# Mutations in a helical minibinder against a multiubiquitin domain-containing protein

The starting design is a 70-residue helical minibinder that rests mainly through its first and fourth helices on its target, a multiubiquitin domain-containing protein from Phenylobacterium sp.

Target sequence, possibly a single domain of the protein: MTDTATGDAEDLEACVREDRRPREAGPYRVQIGDGLFRFRAIICDDALHTGRSLLELAGLAPVEQHVLFAVLADGLLEEIRLEEALDLREGVEKLLGFRSDRIFRFLIDGHEFHWGGRFLTGATVLNLAKADAAHGVWLRDADGGERRVGPAELIDLSQPGVETFVTRALAE

Starting binder: QTEQEIAKELVKVAKEFVKEFEKNGGPKDAAKAFAKFVKENPDYVKEVKKYLDFDVIMQVFYGVVQMVKQ

Folding the sequences together gives this model.
Amino acid sequence: MTDTATGDAEDLEACVREDRRPREAGPYRVQIGDGLFRFRAIICDDALHTGRSLLELAGLAPVEQHVLFAVLADGLLEEIRLEEALDLREGVEKLLGFRSDRIFRFLIDGHEFHWGGRFLTGATVLNLAKADAAHGVWLRDADGGERRVGPAELIDLSQPGVETFVTRALAE
Amino acid sequence: QTEQEIAKELVKVAKEFVKEFEKNGGPKDAAKAFAKFVKENPDYVKEVKKYLDFDVIMQVFYGVVQMVKQ
């Protein structure tokens, strides 16, 4: 009983490693990495959070100047918006929190997204669209043309206008 | 311009790392691969960070992982 609360916490990274669902009630131990990829544990009493509440628990203030990502059990990276709900029991392995000074807007398949960084890659666009690697990403230009965006290709969001991405399943 | 050029060089370096990592039985977890990449290449990552923020470096690396797995 004198062990720290962390001794009783459900370790989310271990759950993913062992291919098992976390218990229904907390507390949960969640690793959060910084910009130097140094991980530390935070203790979450509840399973349901928002991006805001997780950033607050991690002491990443002001929360509006941070971007939070969840690393999922399948290896995919998902951005968690400040007011977006996240259930820690649903395949969350760990978190990544990064400071950003600007919020950029762009469209994916007609839906508006906000992003705390100047650059995106095609792989990030797919992740945000919740599309798998069987999909490709296209950037629509001002003339109505489209060009393919590579998974590791940088798209600079600081250019004039609002970038418009389209995802499509690749043939076969 | 300079960011795009640095990103292209990062893709080359990351691609060699990811291929060797997977060849040696590395985990499927892109985040673990990235953590190891940063740990094993600290001077290179420090140099790249002069031009690209850390989240961008991570995004490019994840894109490379996707490319290699295809």

All structures and outcomes here are computed rather than measured, and real binding may differ.

In binder helix 1, E3 forms a salt bridge with target R118 and lies against F119, Q4 hydrogen-bonds to the backbone of target L154, and A7 packs against that leucine. In helix 4, V56 and V60 also meet target L154, while Q59 hydrogen-bonds to target T124 and the backbone of F119 and T121. Binder F34, F54 and M58 cover target G35 to F37, and binder Q66 and M67 reach target P151.

Each candidate is made from, and compared with, the best design so far, called the baseline.

## Y62->N

With Y62->N, predicted binding is weaker, and the starting design remains the baseline. This helix 4 position only grazes target A123 as either tyrosine or asparagine, but the binder shifts on the target. The direct contacts do not explain the loss, though asparagine's low helix propensity may contribute.

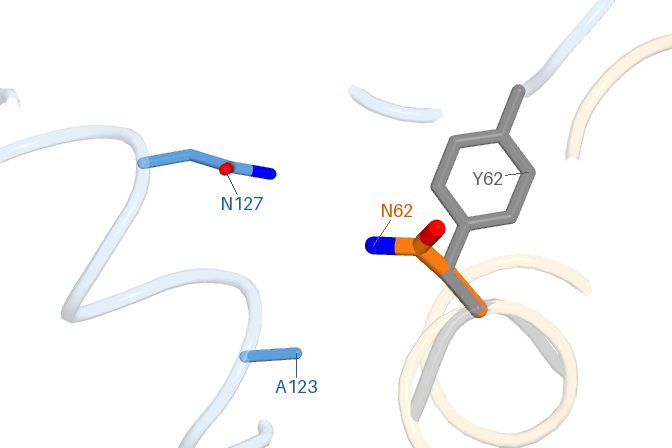
Y62->N near target A123 and N127, with the old binder laid onto the new pose, the old side chain gray, the new one orange and target residues blue. In every panel, a dashed line is a polar contact in that particular model; the text goes by what most predictions agree on, which may be fewer bonds.

## Q4->I + D55->E + M58->E

The candidate Q4->I + D55->E + M58->E outperforms the starting design in silico and becomes the baseline. In helix 1, I4 replaces a backbone hydrogen bond to target L154 with packing against that residue. In helix 4, D55 lay against target F98, whereas E55 only brushes L36. Position 58 leaves target F37 to rest on L36 and form a salt bridge with R38.

The pose shifts, bringing binder V11 onto target A152 and binder Q59 and Y62 onto target L36, while Q59 stops packing against target T124. The new charge pair and wider nonpolar contact plausibly help, but no single mutation can be credited.

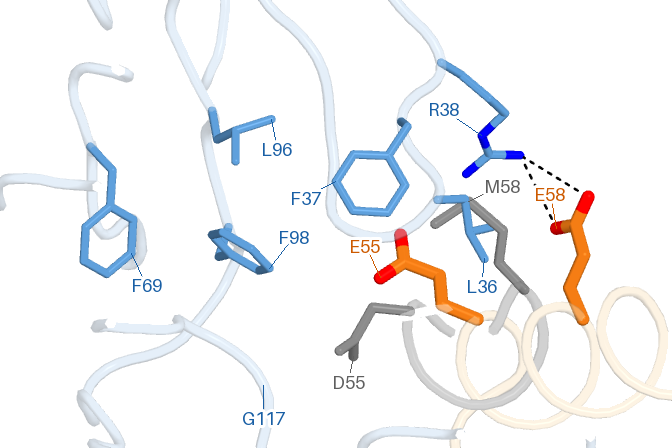
M58->E and D55->E with nearby target residues, including L36, F37, R38 and F98.

## A7->V

A7->V makes predicted binding much weaker and is not kept. Valine packs against target L154 as alanine does, but helix 1 loses contacts on either side of it: the salt bridge from E3 to target R118 and the packing of V11 on target A152. The branched side chain probably props the helix away from a surface that alanine lets it approach closely.

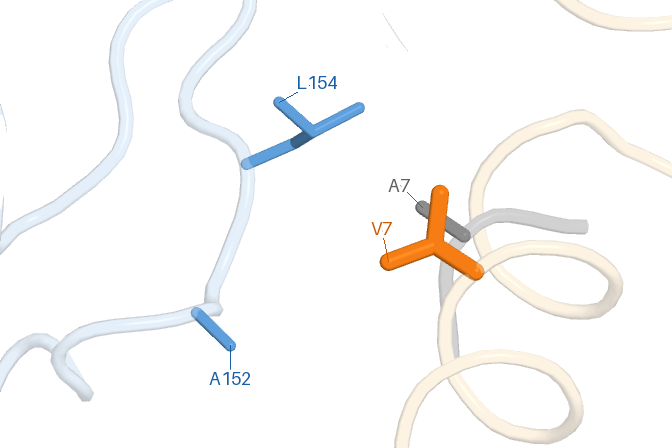
A7->V beside target A152 and L154.

## V64->M + Q66->L + Q70->V

Together, V64->M + Q66->L + Q70->V underperform the baseline by a wide margin in silico and are dropped. In the baseline, V64 lightly touches target A152, Q66 lies against target A133 and P151, and the terminal Q70 hydrogen-bonds to the A133 backbone. The candidate cannot be placed reliably on the target, so its contacts are unknown. Added hydrophobicity at the binder's C-terminal end is evidently not enough to help.

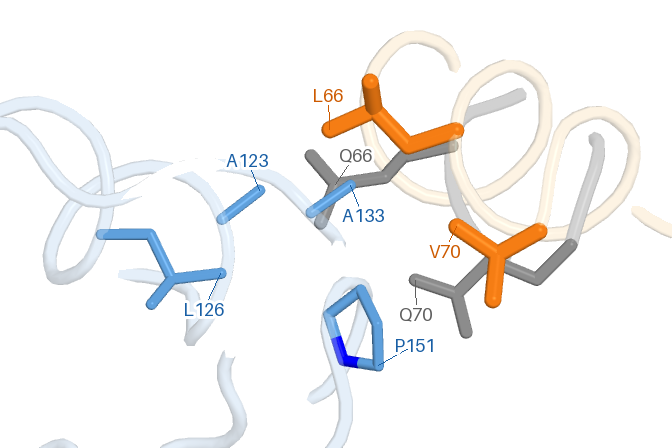
Q66->L and Q70->V, with the candidate laid onto the earlier design's pose, near target A123, L126, A133 and P151.

## V64->M

On its own, V64->M also gives much weaker predicted binding, leaving the baseline in place. Methionine turns a marginal helix 4 contact with target A152 into packing, and binder L52 and V60 gain contact with target F119 and L154, respectively. However, binder E3 loses its packing on target F119, I4 on L154, and Q59 on L120. The longer side chain seems to gain local contact at the expense of the wider fit.

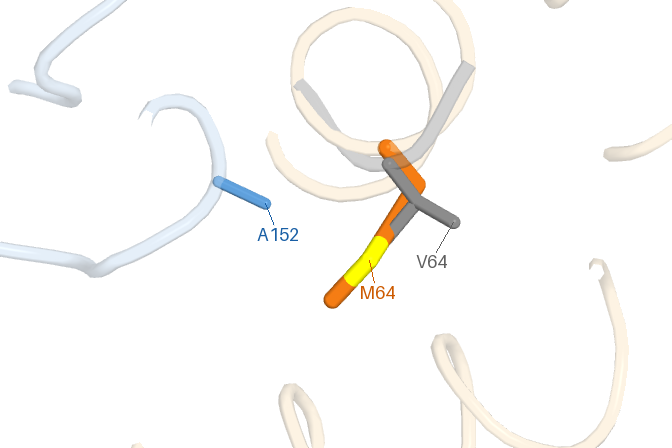
V64->M next to target A152.

## V64->I

V64->I falls far below the baseline in silico, so valine stays. Isoleucine presses on target A152 and produces the same gains and losses as methionine, while binder E3 also ends up near the like-charged target D156. Since one extra methylene group suffices to cause this, space at position 64 appears tight.

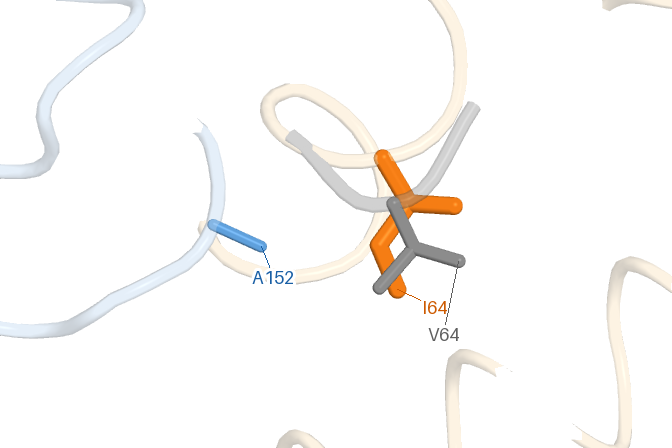
V64->I next to target A152.

## L52->M + E58->Q + Q66->P

Predicted binding is much weaker for L52->M + E58->Q + Q66->P, and none is carried forward. Loop position 52 gives up its faint contact with target L154. Q58 still rests on target L36 but lacks the charge for a salt bridge with R38. P66 loses the packing against target A133 and P151. Elsewhere, binder Q70 loses its hydrogen bond and Q59 comes off target L120. Both the missing charge pair and a proline within helix 4 are plausible causes, which this candidate cannot separate.

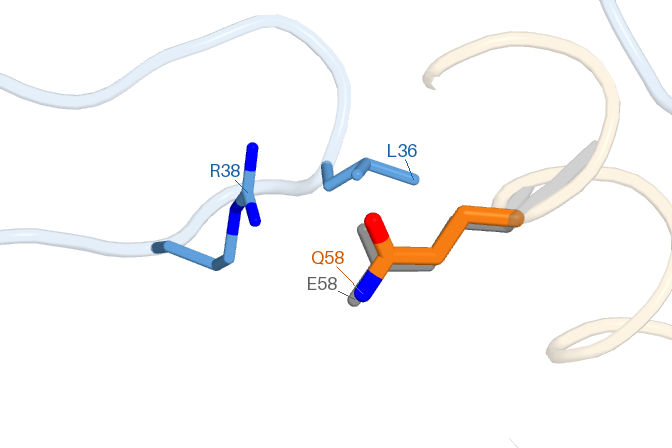
E58->Q with target L36 and R38.

## Q59->M

Q59->M yields stronger predicted binding and joins the baseline. The glutamine in helix 4 lies against target L36, L120 and T121, with hydrogen bonds to T124 and the T121 backbone. Methionine forfeits those bonds, keeps the packing and extends it to target F119. The site seems to suit a flexible nonpolar side chain, perhaps because glutamine's hydrogen bonds do not repay the cost of removing its amide from water.

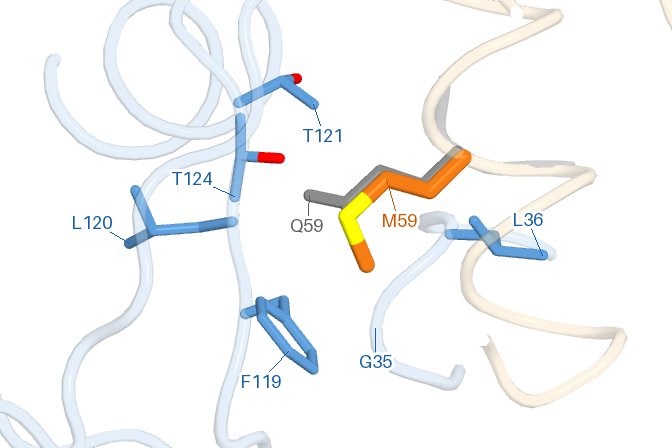
Q59->M among target L36, F119, L120, T121 and T124.

## E3->P + N24->Q + N41->D

Against the new baseline, E3->P + N24->Q + N41->D underperforms heavily in silico and is discarded. In helix 1, P3 stays against target F119 but cannot form the salt bridge with R118. Binder positions 24, in the same helix, and 41, in a loop, have no stable target contact before or after. Binder E55 is no longer close to the like-charged target D34, yet any relief is insufficient. The lost salt bridge is the most visible explanation, although the distant mutations could affect the fold.

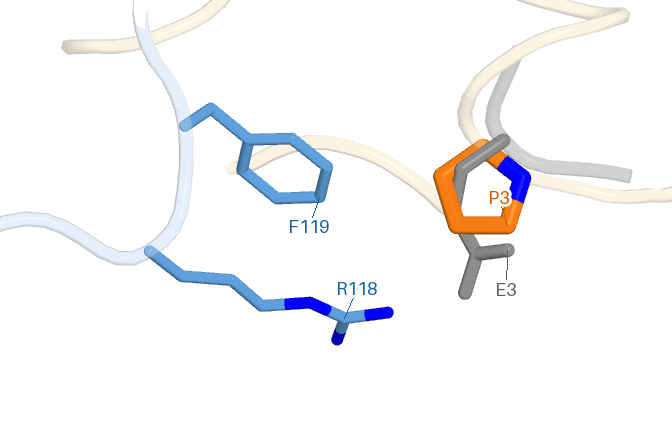
E3->P beside target R118 and F119.

## V60->I

V60->I leaves predicted binding about the same and is not adopted. Either side chain packs from helix 4 against target L154, and binder L52 gains contact with target F119. Position 60 appears to have room for the extra methylene that position 64 does not tolerate, without benefiting from it.

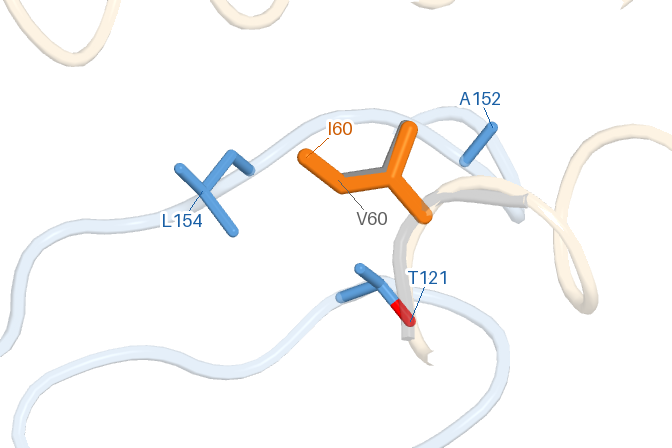
V60->I with target T121, A152 and L154.

## E22->V + V60->I + Q66->F

For E22->V + V60->I + Q66->F, predicted binding is far weaker, and the baseline stands. Helix 1 position 22 makes no lasting target contact in either form, and I60 remains on target L154. Q66 only skims target A123, L126, A133 and P151 in this baseline, whereas F66 packs against all but A123. These contacts do not account for the decline. Because V60->I alone is neutral, suspicion falls on the other mutations or on the combination.

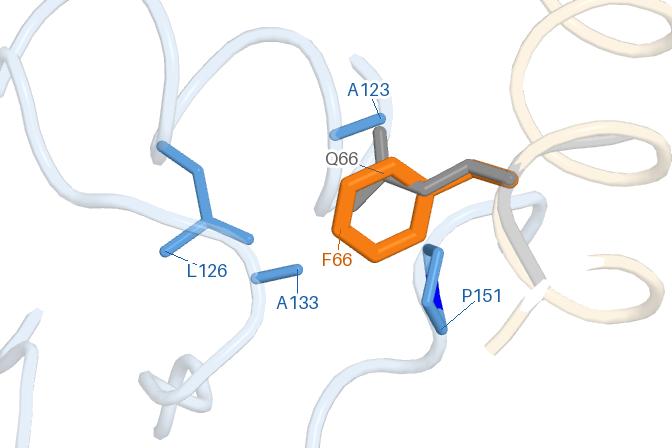
Q66->F near target A123, L126, A133 and P151.

## A7->V with M59 present

A7->V, now made on the baseline carrying M59, again underperforms by a large margin in silico and is rejected. Alanine's packing on target L154 gives way to glancing contact with A152 and L154. Binder E3, I4 and V11 lose their packing on target F119, L154 and A152, respectively, although binder Q66 settles onto target A123. Helix 1 loosens in both backgrounds, supporting the inference that position 7 needs to be small.

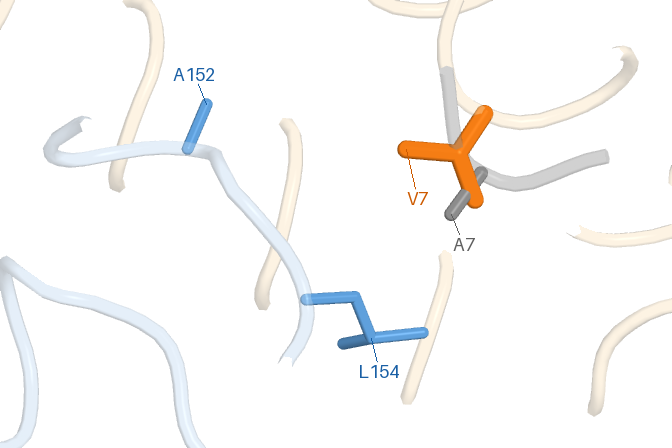
A7->V with target A152 and L154.

## V56->T + V60->I + Q66->F

The combination V56->T + V60->I + Q66->F is predicted to bind much more weakly and is set aside. T56 keeps valine's contacts with target F119 and L154, and I60 stays on L154. F66 turns light contact with target A123, L126, A133 and P151 into packing, while binder V64 comes off target A152. Threonine's hydroxyl may be poorly suited to its nonpolar neighbors. Phenylalanine at 66 recurs in a large decline, which makes it suspect, but its effect is not isolated.

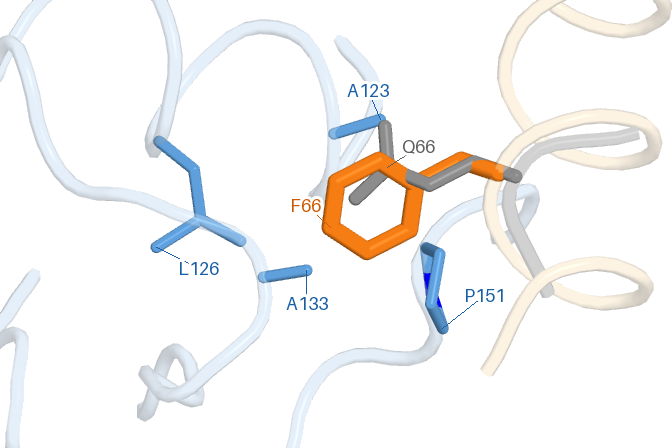
Q66->F among target A123, L126, A133 and P151.

## V56->P + E58->V + M67->F

V56->P + E58->V + M67->F greatly underperforms in silico, and the baseline is retained. The original helix 4 residues all engage the target: V56 at F119 and L154, E58 at L36 and R38, and M67 at P151 and A152. No trustworthy pose emerges for the candidate. Backbone strain from proline, loss of the negative charge and the bulk of phenylalanine could each contribute.

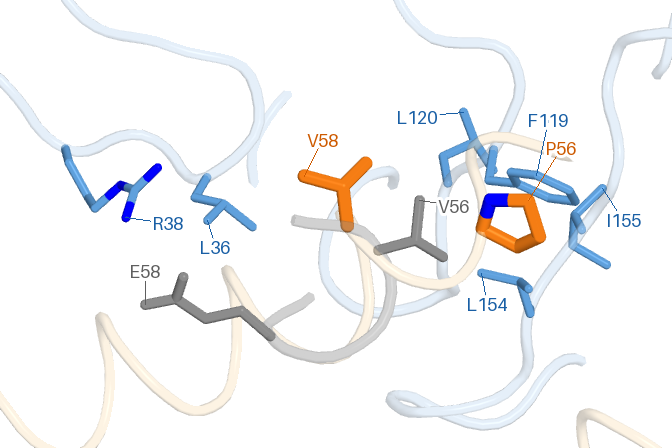
E58->V and V56->P, with the candidate laid onto the earlier design's pose, near target L36, R38, F119 and L154.

## Q1->P

With Q1->P, predicted binding is essentially unchanged, so the baseline keeps glutamine. Q1 sits at the fringe of target D156 and Q159, and proline makes no persistent contact. At the binder's other end, Q70 loses its hydrogen bond to the target A133 backbone. These terminal contacts therefore seem to matter little.

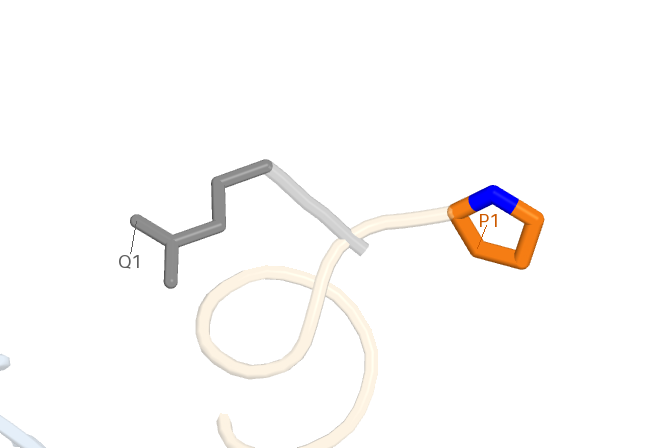
Q1->P, with the old binder laid onto the new pose and no target residue close enough to draw.

## The best design and what the target favors

The best design carries Q4->I + D55->E + M58->E + Q59->M. It far outperforms the starting design in silico, and its interface is predicted with confidence.

Final binder: QTEIEIAKELVKVAKEFVKEFEKNGGPKDAAKAFAKFVKENPDYVKEVKKYLDFEVIEMVFYGVVQMVKQ

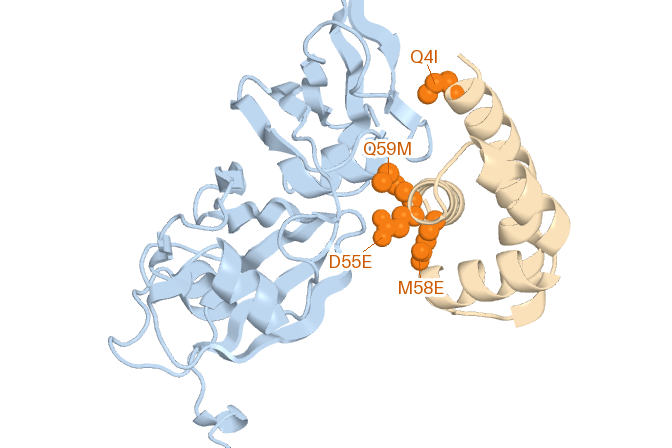
The whole final complex, with the target pale blue, the binder pale orange and side chains that differ from the start as orange spheres.

The predictions favor a closely fitted nonpolar center. Binder I4, A7, V56 and V60 gather around target L154, while binder V11, V64 and M67 cover target A152. Methionine is preferred to glutamine at binder position 59, spanning target L36 and F119 to T121, and tyrosine is preferred to asparagine at 62. Flanking this center, the favored designs pair binder E3 with target R118 and binder E58 with target R38, although neither glutamate is tested alone. Binder E55 lies near the like-charged target D34, so its presence need not signal a benefit.

The predictions disfavor enlarging A7 or V64, whereas position 60 accepts valine or isoleucine. With less certainty, since the evidence comes from combined mutations, they also argue against removing either salt bridge, placing proline in helix 4, making position 56 polar or putting a large hydrophobic residue at 66. On this target, the favored side chains are those that let helices 1 and 4 lie close at the same time.